Researcher: The target is PraB, the protein activator of alkane oxidation from Dyella: MSLTLTKALVFGSMLAAGALSASSAFAYHANPVNTTFTATGPTSMTALGVPIPCTSTFVLVTDGSGNVRVTAASFSGSRVCSDLKAMNLPWTVSISSLTIATIQGVSVTTPFGMRCAGNVGATVDNSKSEITLNGSLGTCTVNGTLSVTPTFSISN

The starting binder is a nanobody: QVQLVESGGGLVQAGASLRLSCAASGSTFSSDYKLMGWYRQAPGKQRELVAAINLRTGKINYADSVKGRFTISRDRAKNMVYLQMNSLKPEDTAVYYCNFFSGAYDDYAVSWGQGTQVTVSS

Backbone model:
């Protein structure tokens, strides 16, 4: 409580301000907390030059601090899509700005034995409750736009 | 229907080289996609990709653990796929499998070989 060698002129004010300052504007989090979300939409994953267009559905969960994990993933639209398997779940999400997140440790096994695995960059649009994937997934690429329900947003 | 036969495995010391071969027989002439790959499984571990090639485009993928040491290649005239394994390490010890994916998104087949043992002693 008393952290300074100086006079206690500031302790009362610093206690309240210090606690609020310790929850820093550098920490980004998702809203609402303690909530399960479904992210669904068209995606395409390209492996060995073969595009695999699917409808992807992801389950996202926030904890009490607004940290995000992906706990489930499923794919539909063709037999190849139904035979994709998400591995290494749950996937942790690192939020670096109001619009940028990274899904860590993503792994998807294809029916031809190849695995697309790595971190995936995601762009969040708070105004639409949408997540856009566009970039690398290990040696594969992924793109797509997912609508998230209930309404999902990032704040700091 | 494609049948796959692997060969070229064996016991070698660390730093040695081996060349695996996979002979494919049968036909998938109406296939939209033709993919072949080498996979390996060490005791107690899941089967993992080593190297794969798109037979139509020639695009190649390698696992990070083998990049620069292993080279996948094909001989289309002989329906053969090869894995040249250089600078072998004890952690490369596994059963190596060839596979072949052919067909279209709604109607495809995957064939696996029986596997060939590679053992690298320190």
């Amino acid at each position: 409580m008393s952290l300074t060698l100086t006079k206690a002129l500031v302790f009362g004010s610093m206690l309240a301000a210090g606690a609020l300052s310790a929850s820093s504007a550098f920490a980004y989090h998702a809203n609402p907390v303690n909530t399960t979300f479904t992210a669904t939409g068209p995606t395409s994953m390209t492996a060995l030059g073969v595009p695999i267009p699917c409808t992807s559905t992801f389950v996202l969960v926030t904890d009490g601090s607004g940290n995000v994990r992906v706990t489930a993933a499923s794919f539909s639209g063709s037999r190849v899509c139904s035979d994709l398997k998400a591995m290494n779940l749950p996937w942790t999400v690192s939020i670096s700005s109001l619009t940028i997140a990274t899904i860590q440790g993503v792994s998807v096994t294809t029916p031809f034995g190849m695995r697309c695995a790595g971190n995936v960059g995601a762009t969040v649009d708070n105004s639409k409750s949408e997540i856009t994937l566009n970039g690398s997934l290990g040696t594969c690429t992924v793109n797509g736009t997912l609508s998230v329900t209930p309404t999902f947003s990032i704040s700091n | 229907q494609v049948q796959l036969v692997e060969s070229g495995g064996g016991l070698v010391q660390a730093g040695a080289s081996l060349r695996l071969s996979c002979a494919a027989s049968g036909s998938t002439f109406s296939s939209d996609y033709k993919l072949m790959g080498w996979y390996r499984q060490a005791p107690g571990k899941q089967r993992e990709l080593v190297a794969a090639i798109n037979l139509r485009t020639g695009k190649i993928n390698y696992a990070d653990s083998v990049k620069g040491r292993f080279t996948i290649s094909r001989d289309r005239a002989k329906n053969m796929v090869y894995l040249q394994m250089n600078s072998l390490k004890p952690e490369d010890t596994a059963v190596y499998y060839c596979n072949f994916f052919s067909g279209a998104y709604d109607d495809y087949a995957v064939s696996w070989g029986q596997g060939t043992q590679v053992t690298v002693s320190s």

Where does it sit?

Modeller: The structures are computed rather than measured, as is every verdict on binding, and numbering is sequential along each chain. The nanobody's CDR1 and CDR2 meet the target's Leu48, Val50 and Phe112. CDR3 also covers Phe112 and reaches the target's helical Arg79, Val80 and Asp83.

Researcher: The first round puts glutamate in place of Asn54, tryptophan in place of Tyr105 and asparagine in place of Tyr108. Upgrade or downgrade?

Modeller: A large predicted downgrade. Those residues hydrogen-bond to the target's Leu48, Pro51 and Asp83, respectively. The variant has no reliable placement, so the cause is unclear.

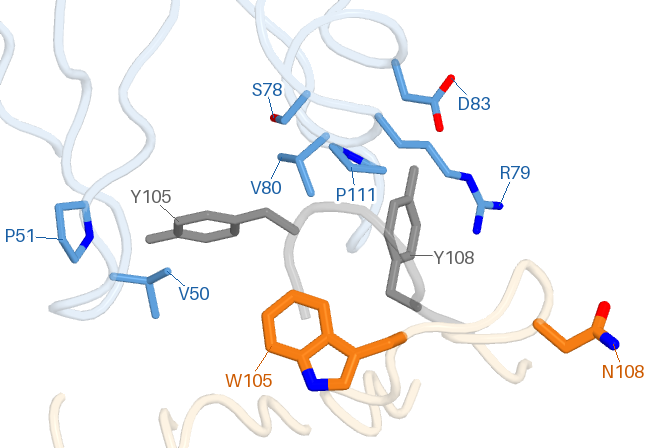
Tryptophan 105 and asparagine 108 (orange), overlaid on the earlier pose with the old side chains (gray), near target Pro51, Val80 and Asp83 (blue). Only one of the repeated predictions is pictured each time, with dashes for its possible hydrogen bonds; the discussion ignores those that don't recur across predictions.

Researcher: Does proline in place of Leu35 impair binding?

Modeller: Yes, predicted binding is impaired. This CDR1 leucine touches the target's Val50 and Phe112, while proline keeps only Phe112. Its short ring probably covers the hydrophobic patch poorly and may strain the backbone.

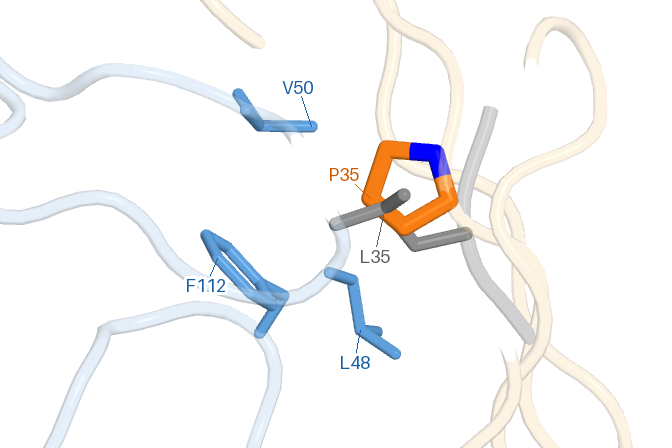
Proline at 35 with target Leu48, Val50 and Phe112.

Researcher: Would glutamate in place of Lys59 bind any differently?

Modeller: Yes, more strongly in the prediction. It keeps lysine's contact with the target's Leu48 and adds a hydrogen bond to the Gly49 backbone. That may explain the gain, since a carboxylate can accept a bond from a backbone NH and lysine's amine cannot. This becomes the current lead.

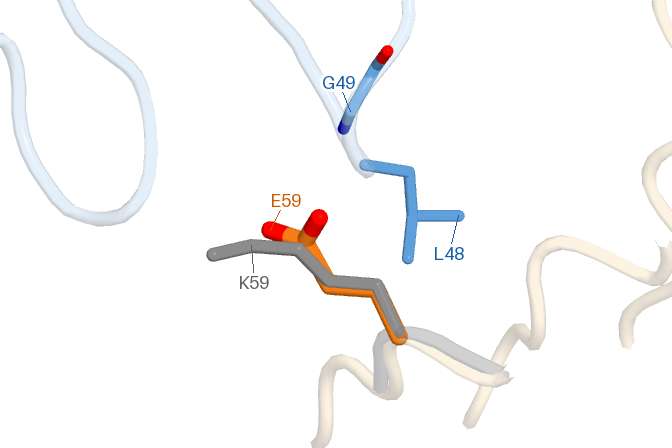
Glutamate at 59 with target Leu48 and Gly49.

Researcher: Tell me whether proline in place of Asn99, leucine in place of Phe101 and alanine in place of Val110 do better or worse.

Modeller: Far worse, as modelled. Leu101 still touches the target's Phe112, but proline loses Asn99's hydrogen bond to that residue's backbone, and alanine loses valine's faint contact with Pro111. The binder's Leu35 also leaves Phe112, suggesting that the whole region loosens.

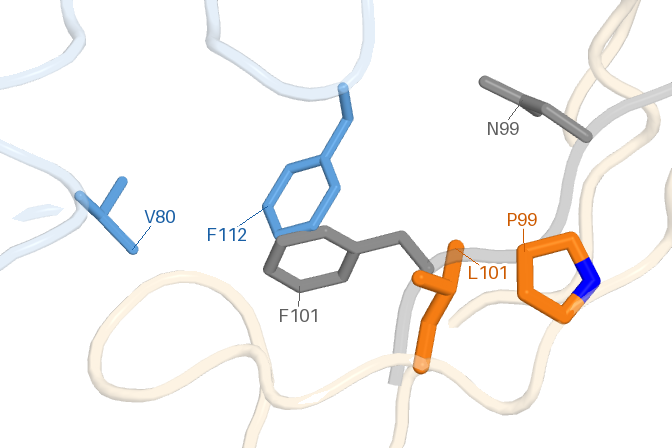
Proline at 99 and leucine at 101 with target Val80 and Phe112.

Researcher: Do glycine in place of Leu35 and leucine in place of Phe101 affect binding?

Modeller: They seem to: predicted binding weakens sharply. Leu101 reaches the target's Val50 and Phe112, but glycine loses Phe112 and only grazes Val50. The binder's Tyr39 loses its hydrogen bond to Phe112 too. Shrinking both side chains plausibly leaves a hollow.

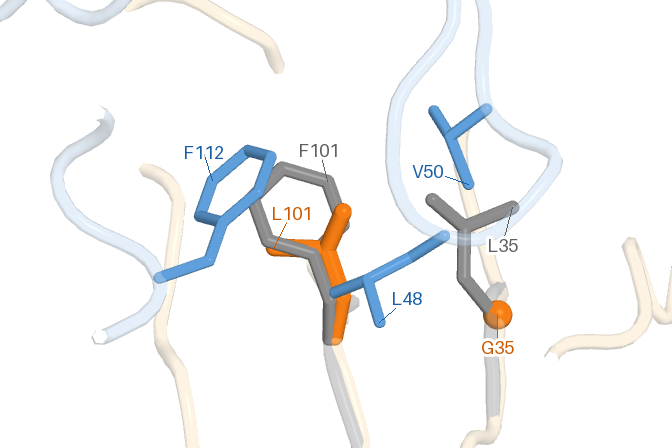
Glycine at 35 and leucine at 101 near target Val50 and Phe112, with the old binder overlaid on the new pose.

Researcher: Are glutamate in place of Asp106 and leucine in place of Tyr108 an upgrade or a downgrade?

Modeller: A steep predicted downgrade. Both positions lose their hydrogen bonds to the target's Arg79. Leucine finds the target's Ile52 and keeps Val80, but has no hydroxyl for Asp83. CDR3 appears to lose its polar anchoring.

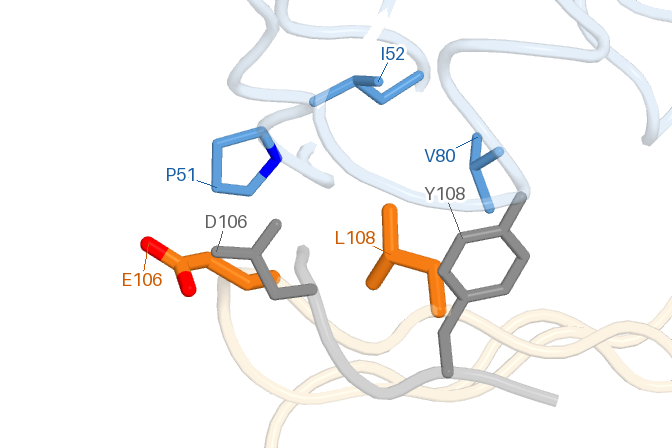
Glutamate at 106 and leucine at 108 near target Ile52 and Val80, with the old binder overlaid on the new pose.

Researcher: Do phenylalanine in place of Leu35 and tyrosine in place of Glu59 impair binding?

Modeller: No, predicted binding is left intact. Phe35 adds the target's Leu48 to Val50 and Phe112, while Tyr59 rests against Gly49 instead of hydrogen-bonding to it. The binder's Asn54 also loses its bond to Leu48. Gains and losses may cancel, and the current lead stays.

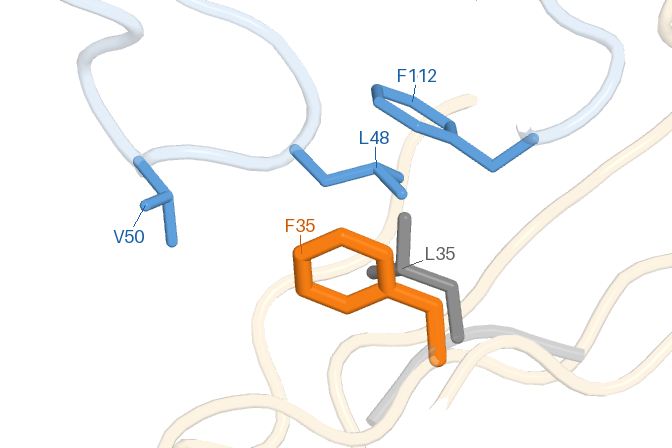
Phenylalanine at 35 with target Leu48, Val50 and Phe112.

Researcher: Would asparagine in place of Arg56 and leucine in place of Tyr105 make a difference?

Modeller: Yes, they are expected to bind more strongly. Position 56 makes no lasting contact either way. Leucine gives up tyrosine's contacts with the target's Pro51 and Pro53, but its backbone now bonds to Arg79 as well as Val80. The loop may seat better, though neither mutation is isolated. Both join the current lead.

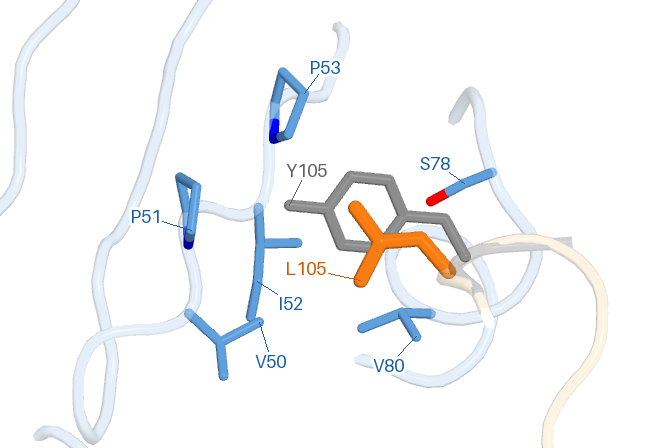
Leucine at 105 with target Pro51, Pro53 and Val80.

Researcher: Better or worse with threonine in place of Ile53, asparagine in place of Leu105 and phenylalanine in place of Tyr108?

Modeller: Worse, by prediction. Position 53 only brushes the target's Leu48, before and after. Asn105 keeps the backbone bonds but stops nestling against the target's Val80, and Phe108 lacks the hydroxyl that bonds to Asp83. The binder's Asn99 also loses its hydrogen bond, so several causes are possible.

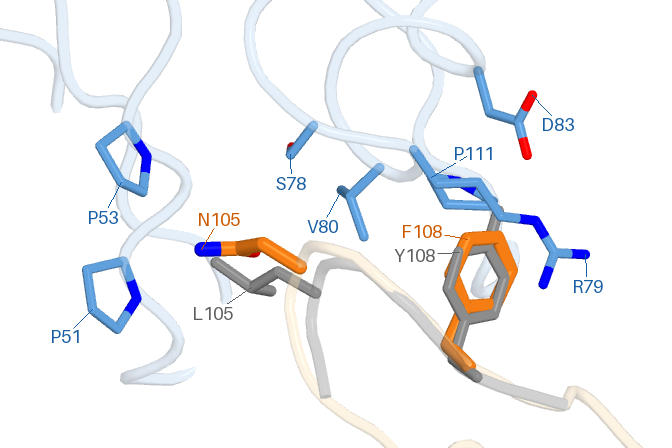
Asparagine at 105 and phenylalanine at 108 with target Arg79, Val80 and Asp83.

Researcher: Do leucine in place of Asn54 and tyrosine in place of Asn61 affect binding?

Modeller: They seem to: computed binding falls steeply. These CDR2 asparagines hydrogen-bond to the target's Leu48 backbone and Thr139. Leucine's side chain cannot do that, and tyrosine is much bulkier, but the new pose is too uncertain to interpret.

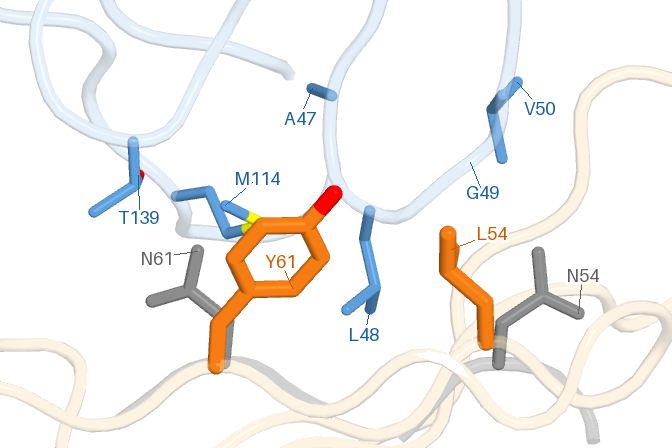
Leucine at 54 and tyrosine at 61, overlaid on the earlier pose, near target Leu48 and Thr139.

Researcher: Upgrade or downgrade for proline in place of Tyr33, tyrosine in place of Phe101 and isoleucine in place of Tyr108?

Modeller: A large modelled downgrade. Pro33 keeps the target's Val50 but loses Pro51, and Tyr101 still meets Phe112. Ile108 retains nonpolar contacts without the hydrogen bonds to Arg79 and Asp83. Tyr108 again looks valuable, though it never changes alone.

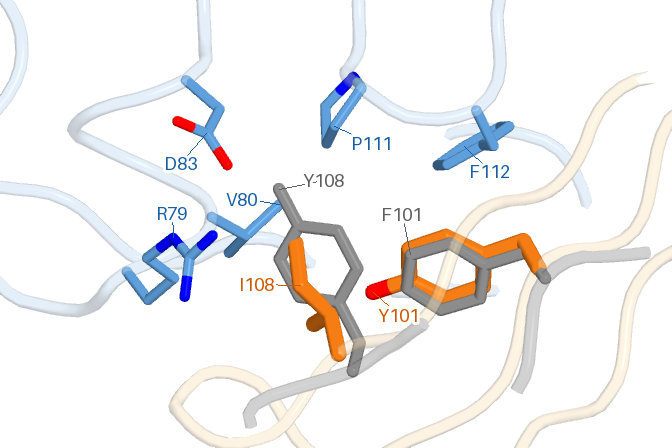
Tyrosine at 101 and isoleucine at 108 with target Arg79, Asp83 and Phe112.

Researcher: Do phenylalanine in place of Leu35 and serine in place of Glu59 impair binding?

Modeller: Yes, in the prediction. Phe35 misses the target's Phe112 this time, and serine loses glutamate's hold on Leu48 and Gly49. Since Phe35 is tolerated alongside Tyr59 in an earlier lead, serine may simply be too short.

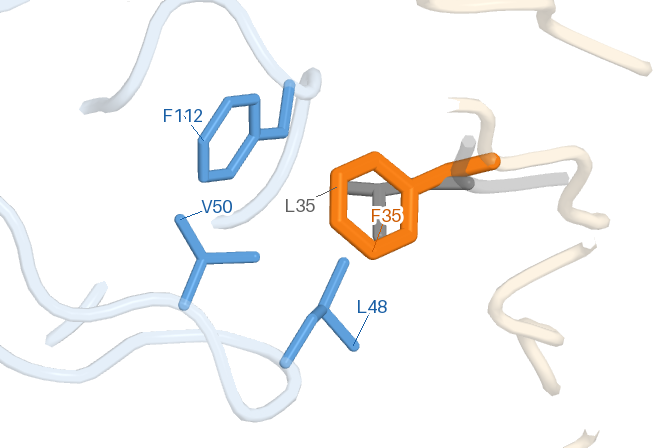
Phenylalanine at 35 with target Leu48, Val50 and Phe112.

Researcher: Would phenylalanine in place of Leu105 bind any differently?

Modeller: Essentially no differently, as computed. It keeps the backbone bonds and spreads over the target's Val50 through Pro53, while the binder's Tyr33 loses Pro51. Extra coverage brings no evident gain, so leucine stays.

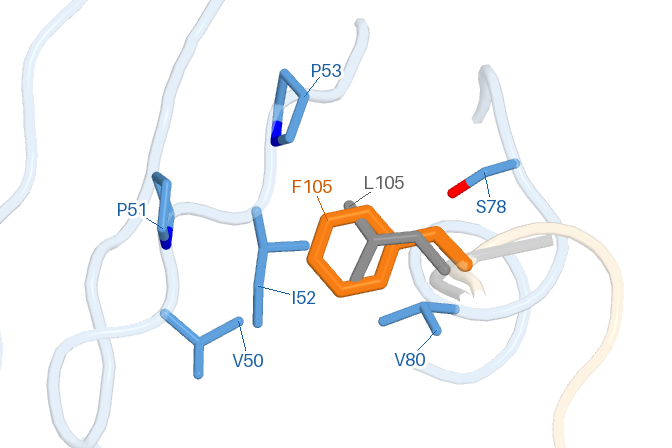
Phenylalanine at 105 with target Val50 through Pro53 and Val80.

Researcher: Better or worse with arginine in place of Ala104, glycine in place of Leu105 and glycine in place of Asp106?

Modeller: Better, by prediction. Neither Arg104 nor Gly105 holds the target, but Gly106 takes over the backbone bonds to its Arg79 and Val80. The binder's Asp107 gains a salt bridge to Arg79, although Glu59 loses its hydrogen bond. Flexible glycines may let CDR3 resettle. All three mutations enter the current lead.

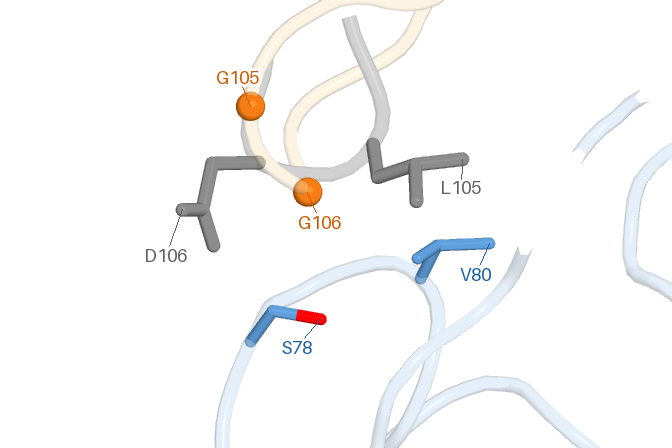
Glycines at 105 and 106 near target Ser78 and Val80, with the old binder overlaid on the new pose.

Researcher: Do methionine in place of Lys34, valine in place of Leu35 and threonine in place of Ile60 affect binding?

Modeller: They seem to: predicted binding weakens. Positions 34 and 60 have little or no target contact either way. The shorter Val35 keeps the target's Leu48 but loses Val50 and Phe112, which may contribute.

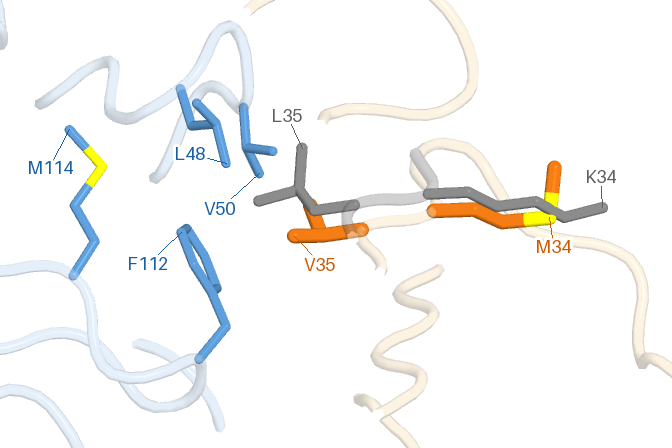
Methionine at 34 and valine at 35 with target Leu48, Val50 and Phe112.

Researcher: Are methionine in place of Lys34, threonine in place of Ile60 and glycine in place of Ser102 an upgrade or a downgrade?

Modeller: A predicted downgrade. Position 60 still skims the target's Leu48 and the others stay clear, so direct contacts don't explain it. With Leu35 intact here, valine may not be the previous round's only problem.

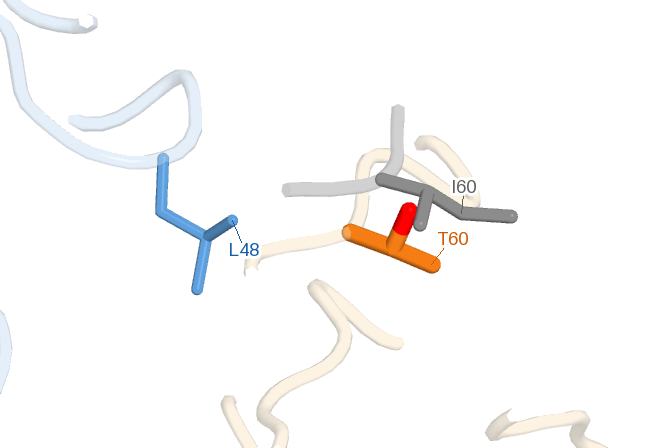
Threonine at 60 with target Leu48.

Researcher: Which design is best overall?

Modeller: The one carrying Asn56, Glu59, Arg104, Gly105 and Gly106. It has a confidently modelled interface and is predicted to bind far better than the start: QVQLVESGGGLVQAGASLRLSCAASGSTFSSDYKLMGWYRQAPGKQRELVAAINLNTGEINYADSVKGRFTISRDRAKNMVYLQMNSLKPEDTAVYYCNFFSGRGGDYAVSWGQGTQVTVSS

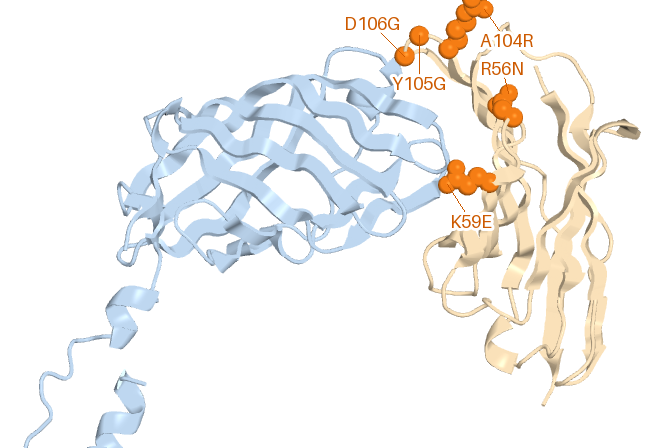
The final complex, with the target pale blue, the binder pale orange and the changed side chains as orange spheres.

Researcher: What does this target want from a binder?

Modeller: The predictions favor substantial hydrophobic side chains, Tyr33, Leu35 and Phe101, over the target's Leu48, Val50, Pro51 and Phe112. Around them, they favor hydrogen bonds from the binder's Tyr39, Asn54, Asn61 and Asn99, with glutamate rather than lysine at 59. At the target's helix, they favor a CDR3 backbone that pairs with Arg79 and Val80, Asp107 for the salt bridge, and Tyr108 for Asp83. Bulk at 105 appears dispensable. They disfavor shrinking Leu35, putting proline at contact positions and replacing Asn54 or Tyr108, though most of that evidence comes from combined mutations.